# Swapping side chains in a minibinder against polyprenol monophosphomannose synthase

The binder covers a largely hydrophobic surface, formed by helices and nearby loops, on polyprenol monophosphomannose synthase from a Candidatus Aenigmatarchaeota archaeon. All structures and binding effects here are computed, not measured.

Target: MISIVLPTYNERENLEGILNAIRKYVDADILIVDDNSPDGTGDIADKLKKKYRNVDVLHRTAKNGLGYAILDGFKHCSSDVVGVMDADFSHPPAVLKKMIESIKQHDMVIASRYIPGGGTDESWSGLRRFISKFAIIMVYPLIKIKDPMSGFFLVRRSAIGGIELNPESCKICLEILVKGRIRSVAEIPYIFTNRKAGKSKIMNTKQILKYIKHVIGLYAYRLRGFLHTTA

Starting binder, 85 residues in four helices: MSEEYKRDKEEPVDYLKIIAKAKDIKNDEEAKKEIDKLVEEYAKKFGLTDPKDIALLKLAAFVMVKQIKLRPEEYKEAFEKLKKY

The predicted pose of the binder on its target:
């Protein structure tokens, strides 16, 4: 069985539509993880839970980061396969069909913007697209995946069981790829659609440093694992 | 648009320009010297004073330059677009 985690914060306008689109394409459990939305998203989630047997809701009391929401969601699920996608149509639900088929043969399946057939739509600012590609450079020595920063993936629970994943992580996908028992990964192409113009936060120096520190921590983790197996 | 917002847009562009300039320097020691110089200027421009943070920016830029040199075609178009900023 597969569970799809949908982290939400102020997704009142999108939640029912994205949930219905997921249900149209795949037979999976859906867990809505709402970060105490002030706009009524949580109330809509509760109504959807009452309406559908395969829909559950986890209400969180604080908005403390996407990584916390995702990991709380994975902990709440009991399925053999867990996944995550955005609740705002940035991640096309139709892509789940190929991902679910592919997870049968892999430990992890990642929807990827940067392989043939993938991409970002024209609404991405040139600056944002540019910065996104450079963030991947720093992790090339750790990971052979073209889009290790994807927010759209499935993973086998057994591949991450008993592993301490850092909820402060900038990207949980990268965290799993480095720390998880991931022996095989598939990338499935998709086109990322910018959800809303002007809502993108521009990385400042403090955020650049936070990302650098996180990546260095992943290198250190990999090195400690190597030393333990060779000592 | 506030001065803080304008400054935030310049910070990632300025940092990436350091990498863009240094990637064309073939000798690694010369590339590191240029990175060190440009990161110091970047830190001064944006008010970064913690020596550990400055050292991290220098290290990250050098690592990115080394990785780009291994796969130059993957980033060629992106660097051409960066010149417009």
């Amino acid at each position: 069985m597969i569970s799809i985690v949908l982290p939400t914060y102020n997704e009142r306008e999108n939640l029912e539509g994205i949930l219905n689109a997921i249900r149209k394409y795949v037979d999976a459990d859906i867990l809505i993880v709402d970060d105490n939305s002030p706009d009524g998203t949580g109330d809509i989630a509760d109504k959807l839970k009452k309406k559908y047997r395969n829909v559950d809701v986890l209400h969180r009391t604080a908005k403390n980061g996407l990584g916390y929401a995702i990991l709380d969601g994975f902990k709440h699920c009991s399925s053999d396969v867990v996944g995550v996608m955005d609740a705002d149509f940035s991640h096309p639900p139709a892509v789940l069909k190929k991902m679910i088929e592919s997870i049968k043969q892999h430990d992890m399946v990642i929807a990827s913007r940067y392989i043939p057939g993938g991409g970002t739509d024209e609404s991405w600012s040139g600056l944002r697209r540019f910065i996104s590609k450079f963030a991947i450079i720093m992790v090339y020595p750790l990971i052979k995946i073209k889009d290790p920063m994807s927010g759209f993936f499935l993973v086998r629970r057994s591949a991450i069981g008993g592993i301490e994943l850092n909820p402060e992580s900038c990207k949980i996908c990268l965290e799993i790829l480095v720390k998880g028992r991931i022996r095989s990964v598939a990338e499935i192409p998709y086109i990322f659609t910018n959800r809303k113009a002007g809502k993108s936060k521009i990385m400042n120096t403090k955020q650049i440093l936070k990302y650098i520190k996180h990546v260095i921590g992943l290198y250190a983790y990999r090195l400690r694992g190597f030393l333990h197996t060779t000592a | 648009m506030s001065e803080e917002y304008k400054r935030d847009k310049e910070e990632p562009v300025d940092y990436l320009k350091i990498i863009a300039k240094a990637k064309d320097i073939k000798n690694d020691e010369e590339a590191k010297k240029e990175i060190d110089k440009l990161v110091e200027e970047y830190a001064k421009k944006f008010g970064l004073t913690d020596p550990k943070d400055i050292a991290l920016l220098k290290l990250a830029a050098f690592v990115m330059v080394k990785q780009i040199k291994l796969r130059p075609e993957e980033y060629k178009e992106a660097f051409e677009k960066l010149k417009k900023y």

The target's side of the interface lies mainly within L127–K146 and I202–Y219. Every swap is in the binder, and the residues it touches are the target's. Each mutant is built on, and compared with, the best design so far.

1. D53Q/L57W/L59Q/E74W. D53 and L57 rest on L209, L59 grazes I216, and D53 and E74 form salt bridges with K213 and K146. Adding these swaps should make binding much weaker. The mutant has no reliable placement on the target. Lost charge pairs or tryptophan's bulk could be responsible.

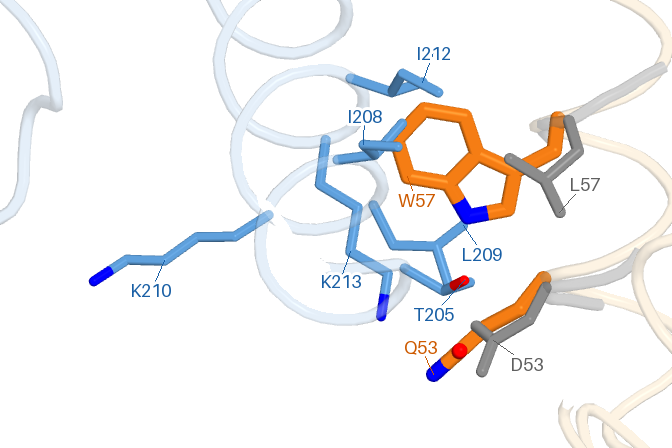
L57W and D53Q overlaid on the earlier pose near L209 and K213, with old side chains gray, new ones orange and target residues blue. Dashes in these pictures mark polar contacts in a single prediction; the description keeps to bonds found in a majority of the models.

2. E11D/L56N/A60V/R71E. E11 hydrogen-bonds to T205, L56 touches K213, A60 meets M138 and I212, and R71 lies on Y140. The variant shows greatly reduced predicted binding. Its position is again uncertain. Aspartate may be too short to reach T205, or valine may crowd the interface.

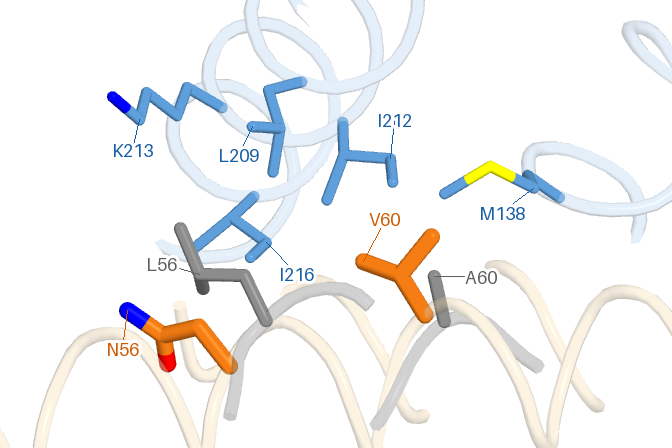
L56N and A60V on the earlier pose, near M138, I212 and K213.

3. L56K. The leucine lies against K213. Judged against the best design so far, this swap confers diminished predicted binding. The binder adopts a different pose, with K56 on I137. Repulsion between the new lysine and K213 plausibly disfavors the original arrangement.

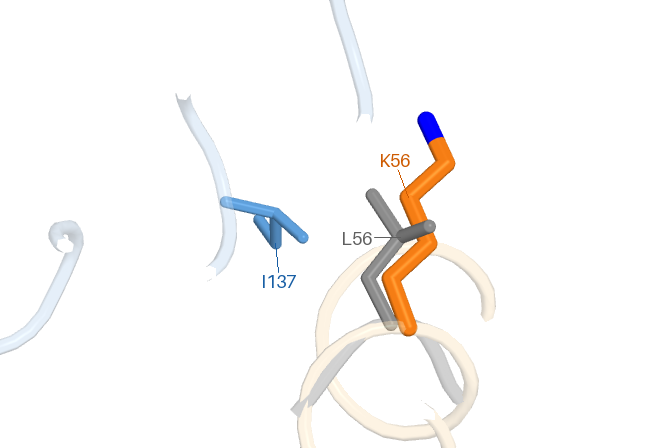
L56K and target I137, with the old binder overlaid on the new pose.

4. V13E/E74S/Y75D/F79L. V13, Y75 and F79 touch L127, I137 and F134 respectively, while E74 pairs with K146. Together these swaps sharply weaken predicted affinity. No dependable pose emerges. Carboxylates are costly to strip of water, so putting them against hydrophobic side chains is a likely problem.

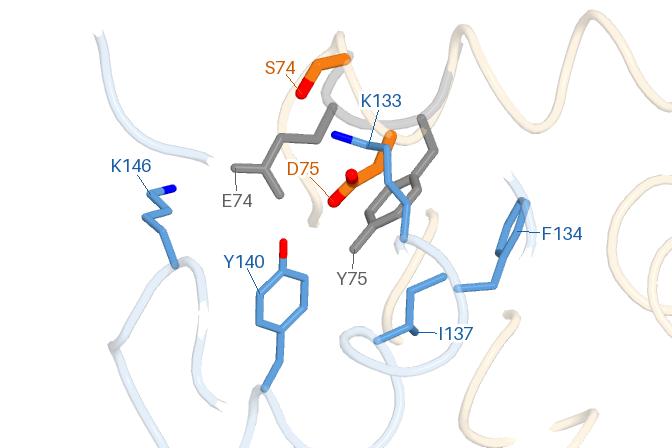
Y75D and E74S on the earlier pose, near I137 and K146.

5. A60G. The alanine's methyl group meets M138 and I212. With A60G, the binder is expected to bind more tightly. Glycine only brushes those residues, L59 now packs against I216, and the E74–K146 salt bridge goes. Although glycine usually destabilizes helices, removing the methyl may let helix 3 settle closer. The swap is carried forward.

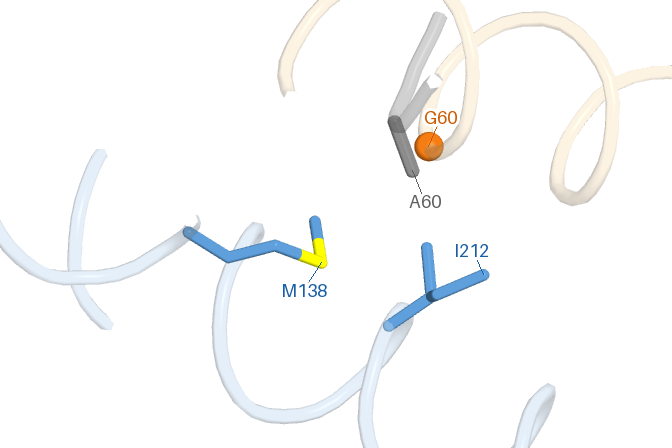
A60G beside M138 and I212.

6. L16F/V63I/Q67N/E74L. L16 touches F134, V63 grazes M138, Q67 lies on I137 and P141, and E74 now has no lasting partner. Predicted binding after these swaps is improved. F16 spans F130, I131 and F134, I63 packs against M138, and L74 stays unengaged. N67 hydrogen-bonds to Y219 and the backbone of I137 and M138. Fuller packing and new polar anchors could both contribute, and all four swaps are kept.

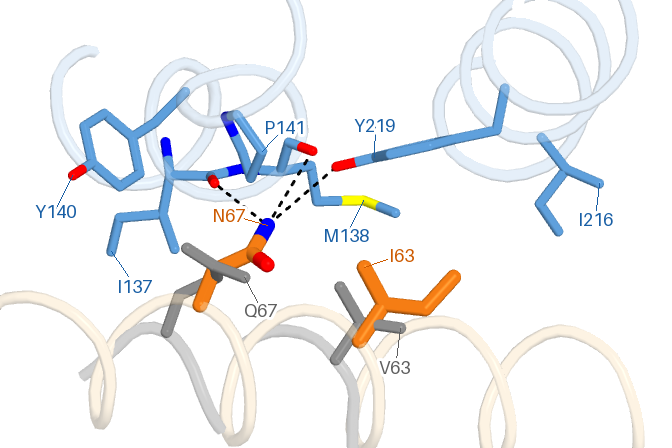
Q67N and V63I near I137, M138, P141 and Y219.

7. F16Y/D53N/I63L/R71E. F16 sits among F130, I131 and F134, D53 touches L209, I63 meets M138, and R71 now hydrogen-bonds to Y140. Adding this set should weaken binding greatly. The mutant cannot be placed reliably. Burying tyrosine's hydroxyl in a hydrophobic patch may be costly, though the charge reversal at 71, shared with mutant 2, is also suspect.

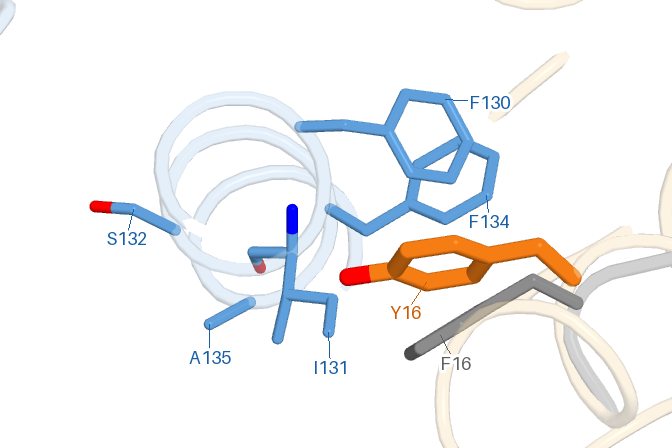
F16Y on the earlier pose, beside F130, I131 and F134.

8. Y75R. The tyrosine rests on I137. This variant shows essentially unchanged predicted binding. R75 only skims Y140, and M64, A78 and F79 lose contacts with I137, F130 and F134 respectively. The contacts do not explain why this costs so little. Y75 stays.

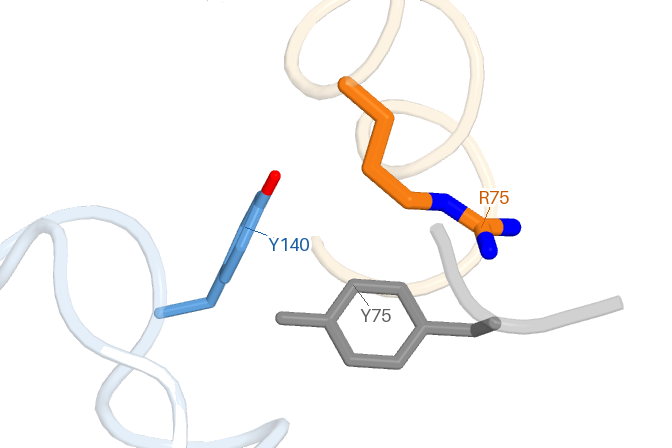
Y75R near Y140, with the old binder overlaid on the new pose.

9. R71Y. The arginine lies along Y140 and hydrogen-bonds to it. Judged against the best design so far, the swap confers no real change in predicted binding. Y71 covers Y140, P141 and K144, and L74 reaches Y140, but the hydrogen bonds from 71 to Y140 and from N67 to Y219 disappear. Gains and losses seem to cancel, and R71 stays.

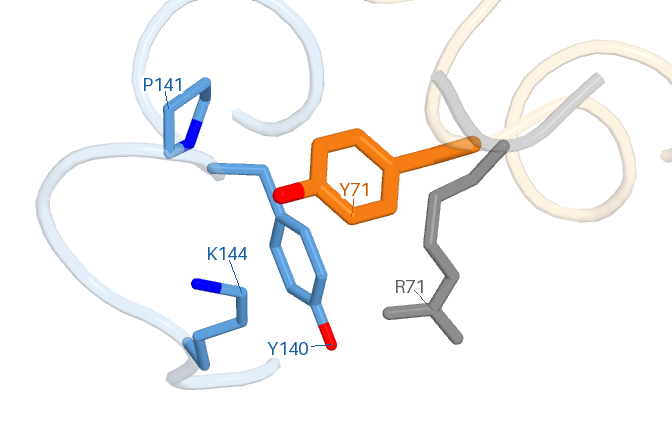
R71Y against Y140, P141 and K144.

10. M64Y/R71Y/A78F. M64 touches I137 and M138, R71 engages Y140, and A78 meets F130. This combination improves predicted affinity. Y64 keeps methionine's partners, adds F134 and hydrogen-bonds to its backbone. Y71 again covers Y140, P141 and K144, while F78 reaches Y114, K133, I136 and K146. Helix 4 trades some contacts, with L74 gaining Y140 and K146 and Y75 leaving I137. The rings probably cover more surface together, since R71Y alone was neutral. All three are carried forward.

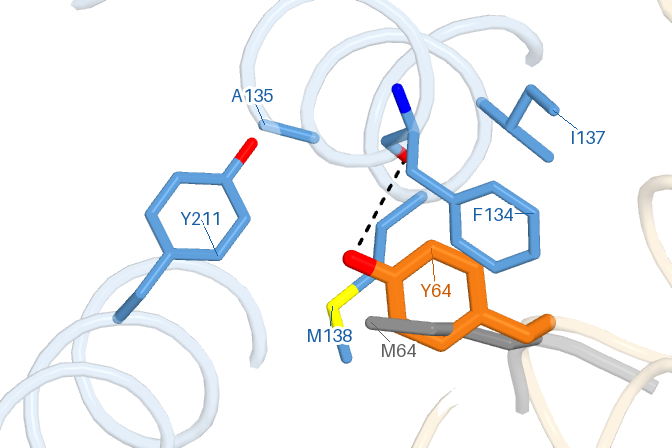
M64Y among F134, I137 and M138.

11. D8A/Y15N/D53E. These residues touch I202, I208 and L209 respectively. With these swaps, the binder is expected to bind less tightly. A8 and E53 keep their partners, but N15 scarcely reaches I208, and F78 shifts from K146 to I137. Losing the ring over I208 is a plausible, though not isolated, cause.

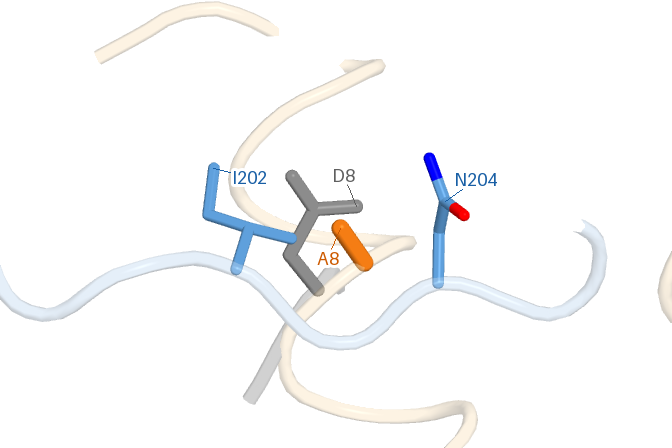
D8A near I202 and N204.

12. P12S/Y64M/K81E. P12 touches I131 and M203, Y64 is hydrogen-bonded to the F134 backbone, and K81 has no lasting partner. Predicted binding after these swaps is about the same. M64 keeps the packing without the hydrogen bond, S12 bonds to the M203 backbone, and E81 touches G126. The binder's E77 loses its salt bridge to K146, and F78 leaves Y114 and I136. Either these lost interactions are dispensable or the gains offset them. The mutant is not kept.

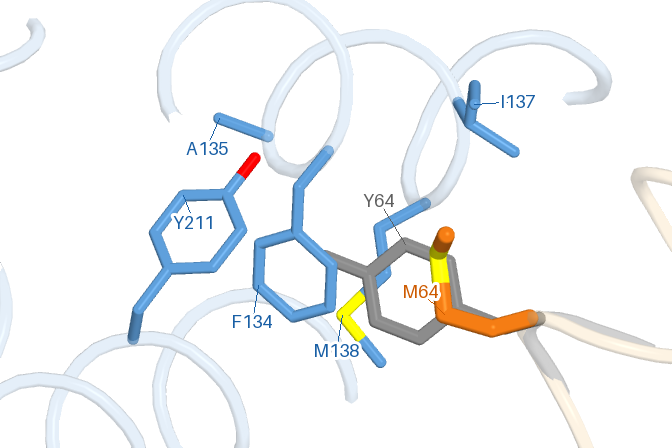
Y64M among F134, I137 and M138.

13. K9F/Y71L/E77Q. K9 lies on I202, Y71 covers Y140, P141 and K144, and E77 pairs with K146. Adding these swaps should make binding far weaker. F9 turns to L127 and I131, L71 retains only Y140, and Q77 has no lasting contact. L74 also leaves Y140 and K146, suggesting that this whole edge loosens.

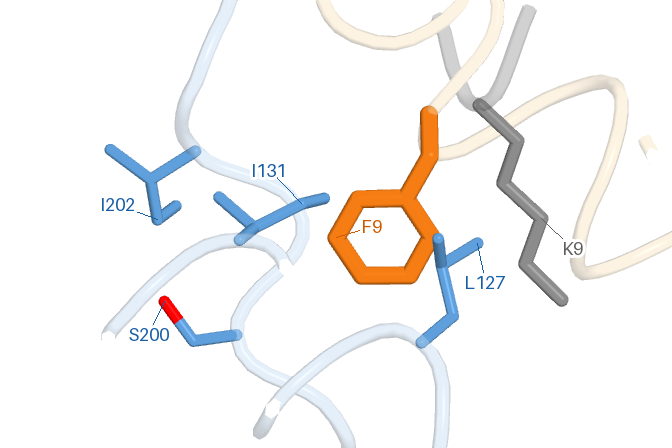
K9F near L127, I131 and I202.

14. F16W/L56Y/N67Q/E77Q. F16 spans F130, I131 and F134, L56 now touches L209, N67 bonds to the target's backbone, and E77 pairs with K146. The variant shows much lower predicted binding. W16 trades F130 for I208, Y56 moves to K213 and I216, and the K146 salt bridge goes. Q67 keeps the Y219 hydrogen bond but loses those to the backbone. Larger side chains may disturb a close fit.

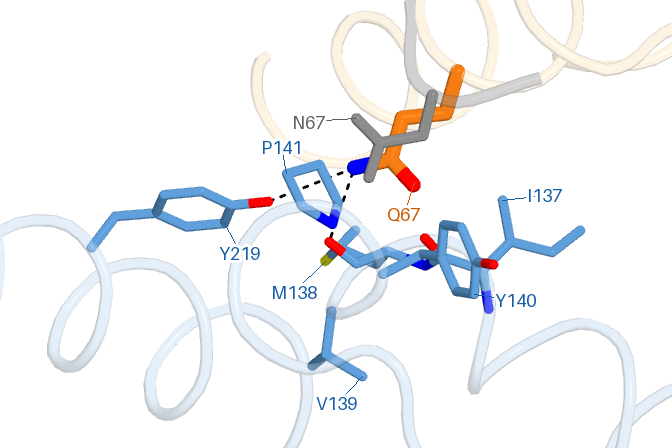
N67Q near I137, M138, P141 and Y219.

15. K9W/P12I/D53Y/L74D. K9 touches I202, P12 meets I131 and M203, D53 rests on L209, and L74 contacts I137, Y140 and K146. Judged against the best design so far, these swaps greatly diminish predicted binding. No trustworthy pose is found. Added bulk may cause crowding, and aspartate is a poor partner for I137.

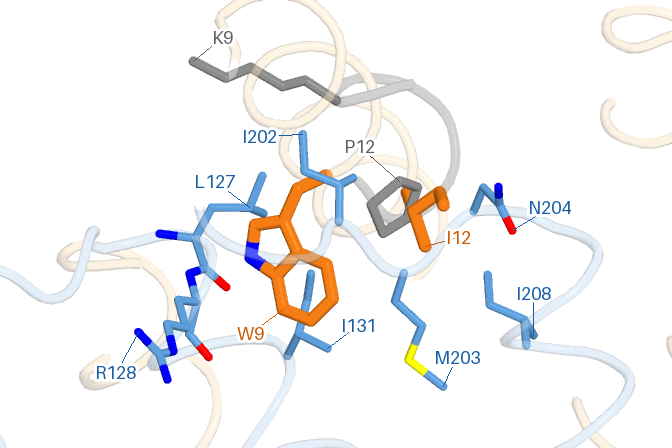
P12I and K9W on the earlier pose, near I131, I202 and M203.

16. L48A/I68F/Y71Q. L48 touches T205, I68 meets I137, and Y71 covers Y140, P141 and K144. This set markedly weakens predicted affinity. A48 hardly reaches T205, F68 finds no lasting partner, and Q71 keeps only Y140. The E77–K146 salt bridge also goes. Thinner packing at several sites probably adds up.

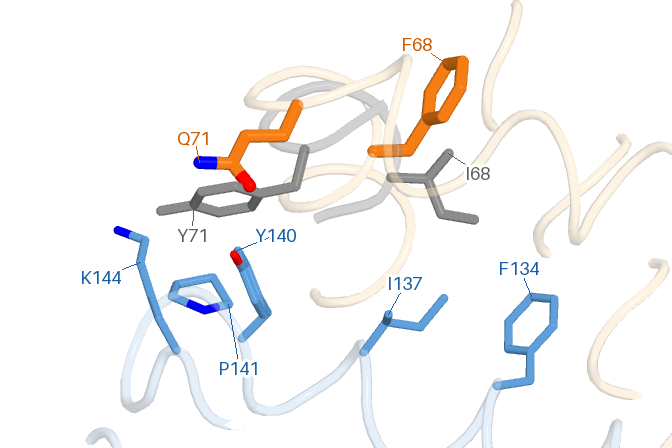
Y71Q and I68F near I137, Y140, P141 and K144.

The best design overall is mutant 10, which carries L16F/A60G/V63I/M64Y/Q67N/R71Y/E74L/A78F. It has a confidently modelled interface and is predicted to bind far better than the start.

Final binder: MSEEYKRDKEEPVDYFKIIAKAKDIKNDEEAKKEIDKLVEEYAKKFGLTDPKDIALLKLGAFIYVKNIKLYPELYKEFFEKLKKY

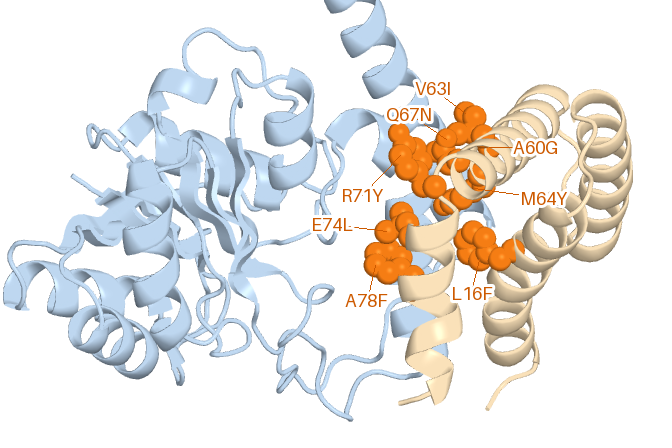
The final complex, with the target pale blue, the binder pale orange and side chains that differ from the start as orange spheres.

The predictions favor a binder that covers this target's hydrophobic helices closely. That means phenylalanine at binder position 16 against F130, I131 and F134, isoleucine at 63 against M138, and tyrosine or perhaps methionine at 64. Glycine at 60, facing M138 and I212, is the only gain traced to a single swap. At the edge around Y140 and K146, the favored set is Y71, L74 and F78, with Y15 and I68 retained over the target's I208 and I137. The favored polar anchors are N67, bonding to the target's backbone and Y219, and E11, bonding to T205.

The predictions disfavor lysine at 56, near the target's K213. Less certainly, because these swaps came in groups, they disfavor new acidic residues against hydrophobic patches, tyrosine or tryptophan at 16, large rings at 9, and trading Y15 or Y71 for smaller side chains.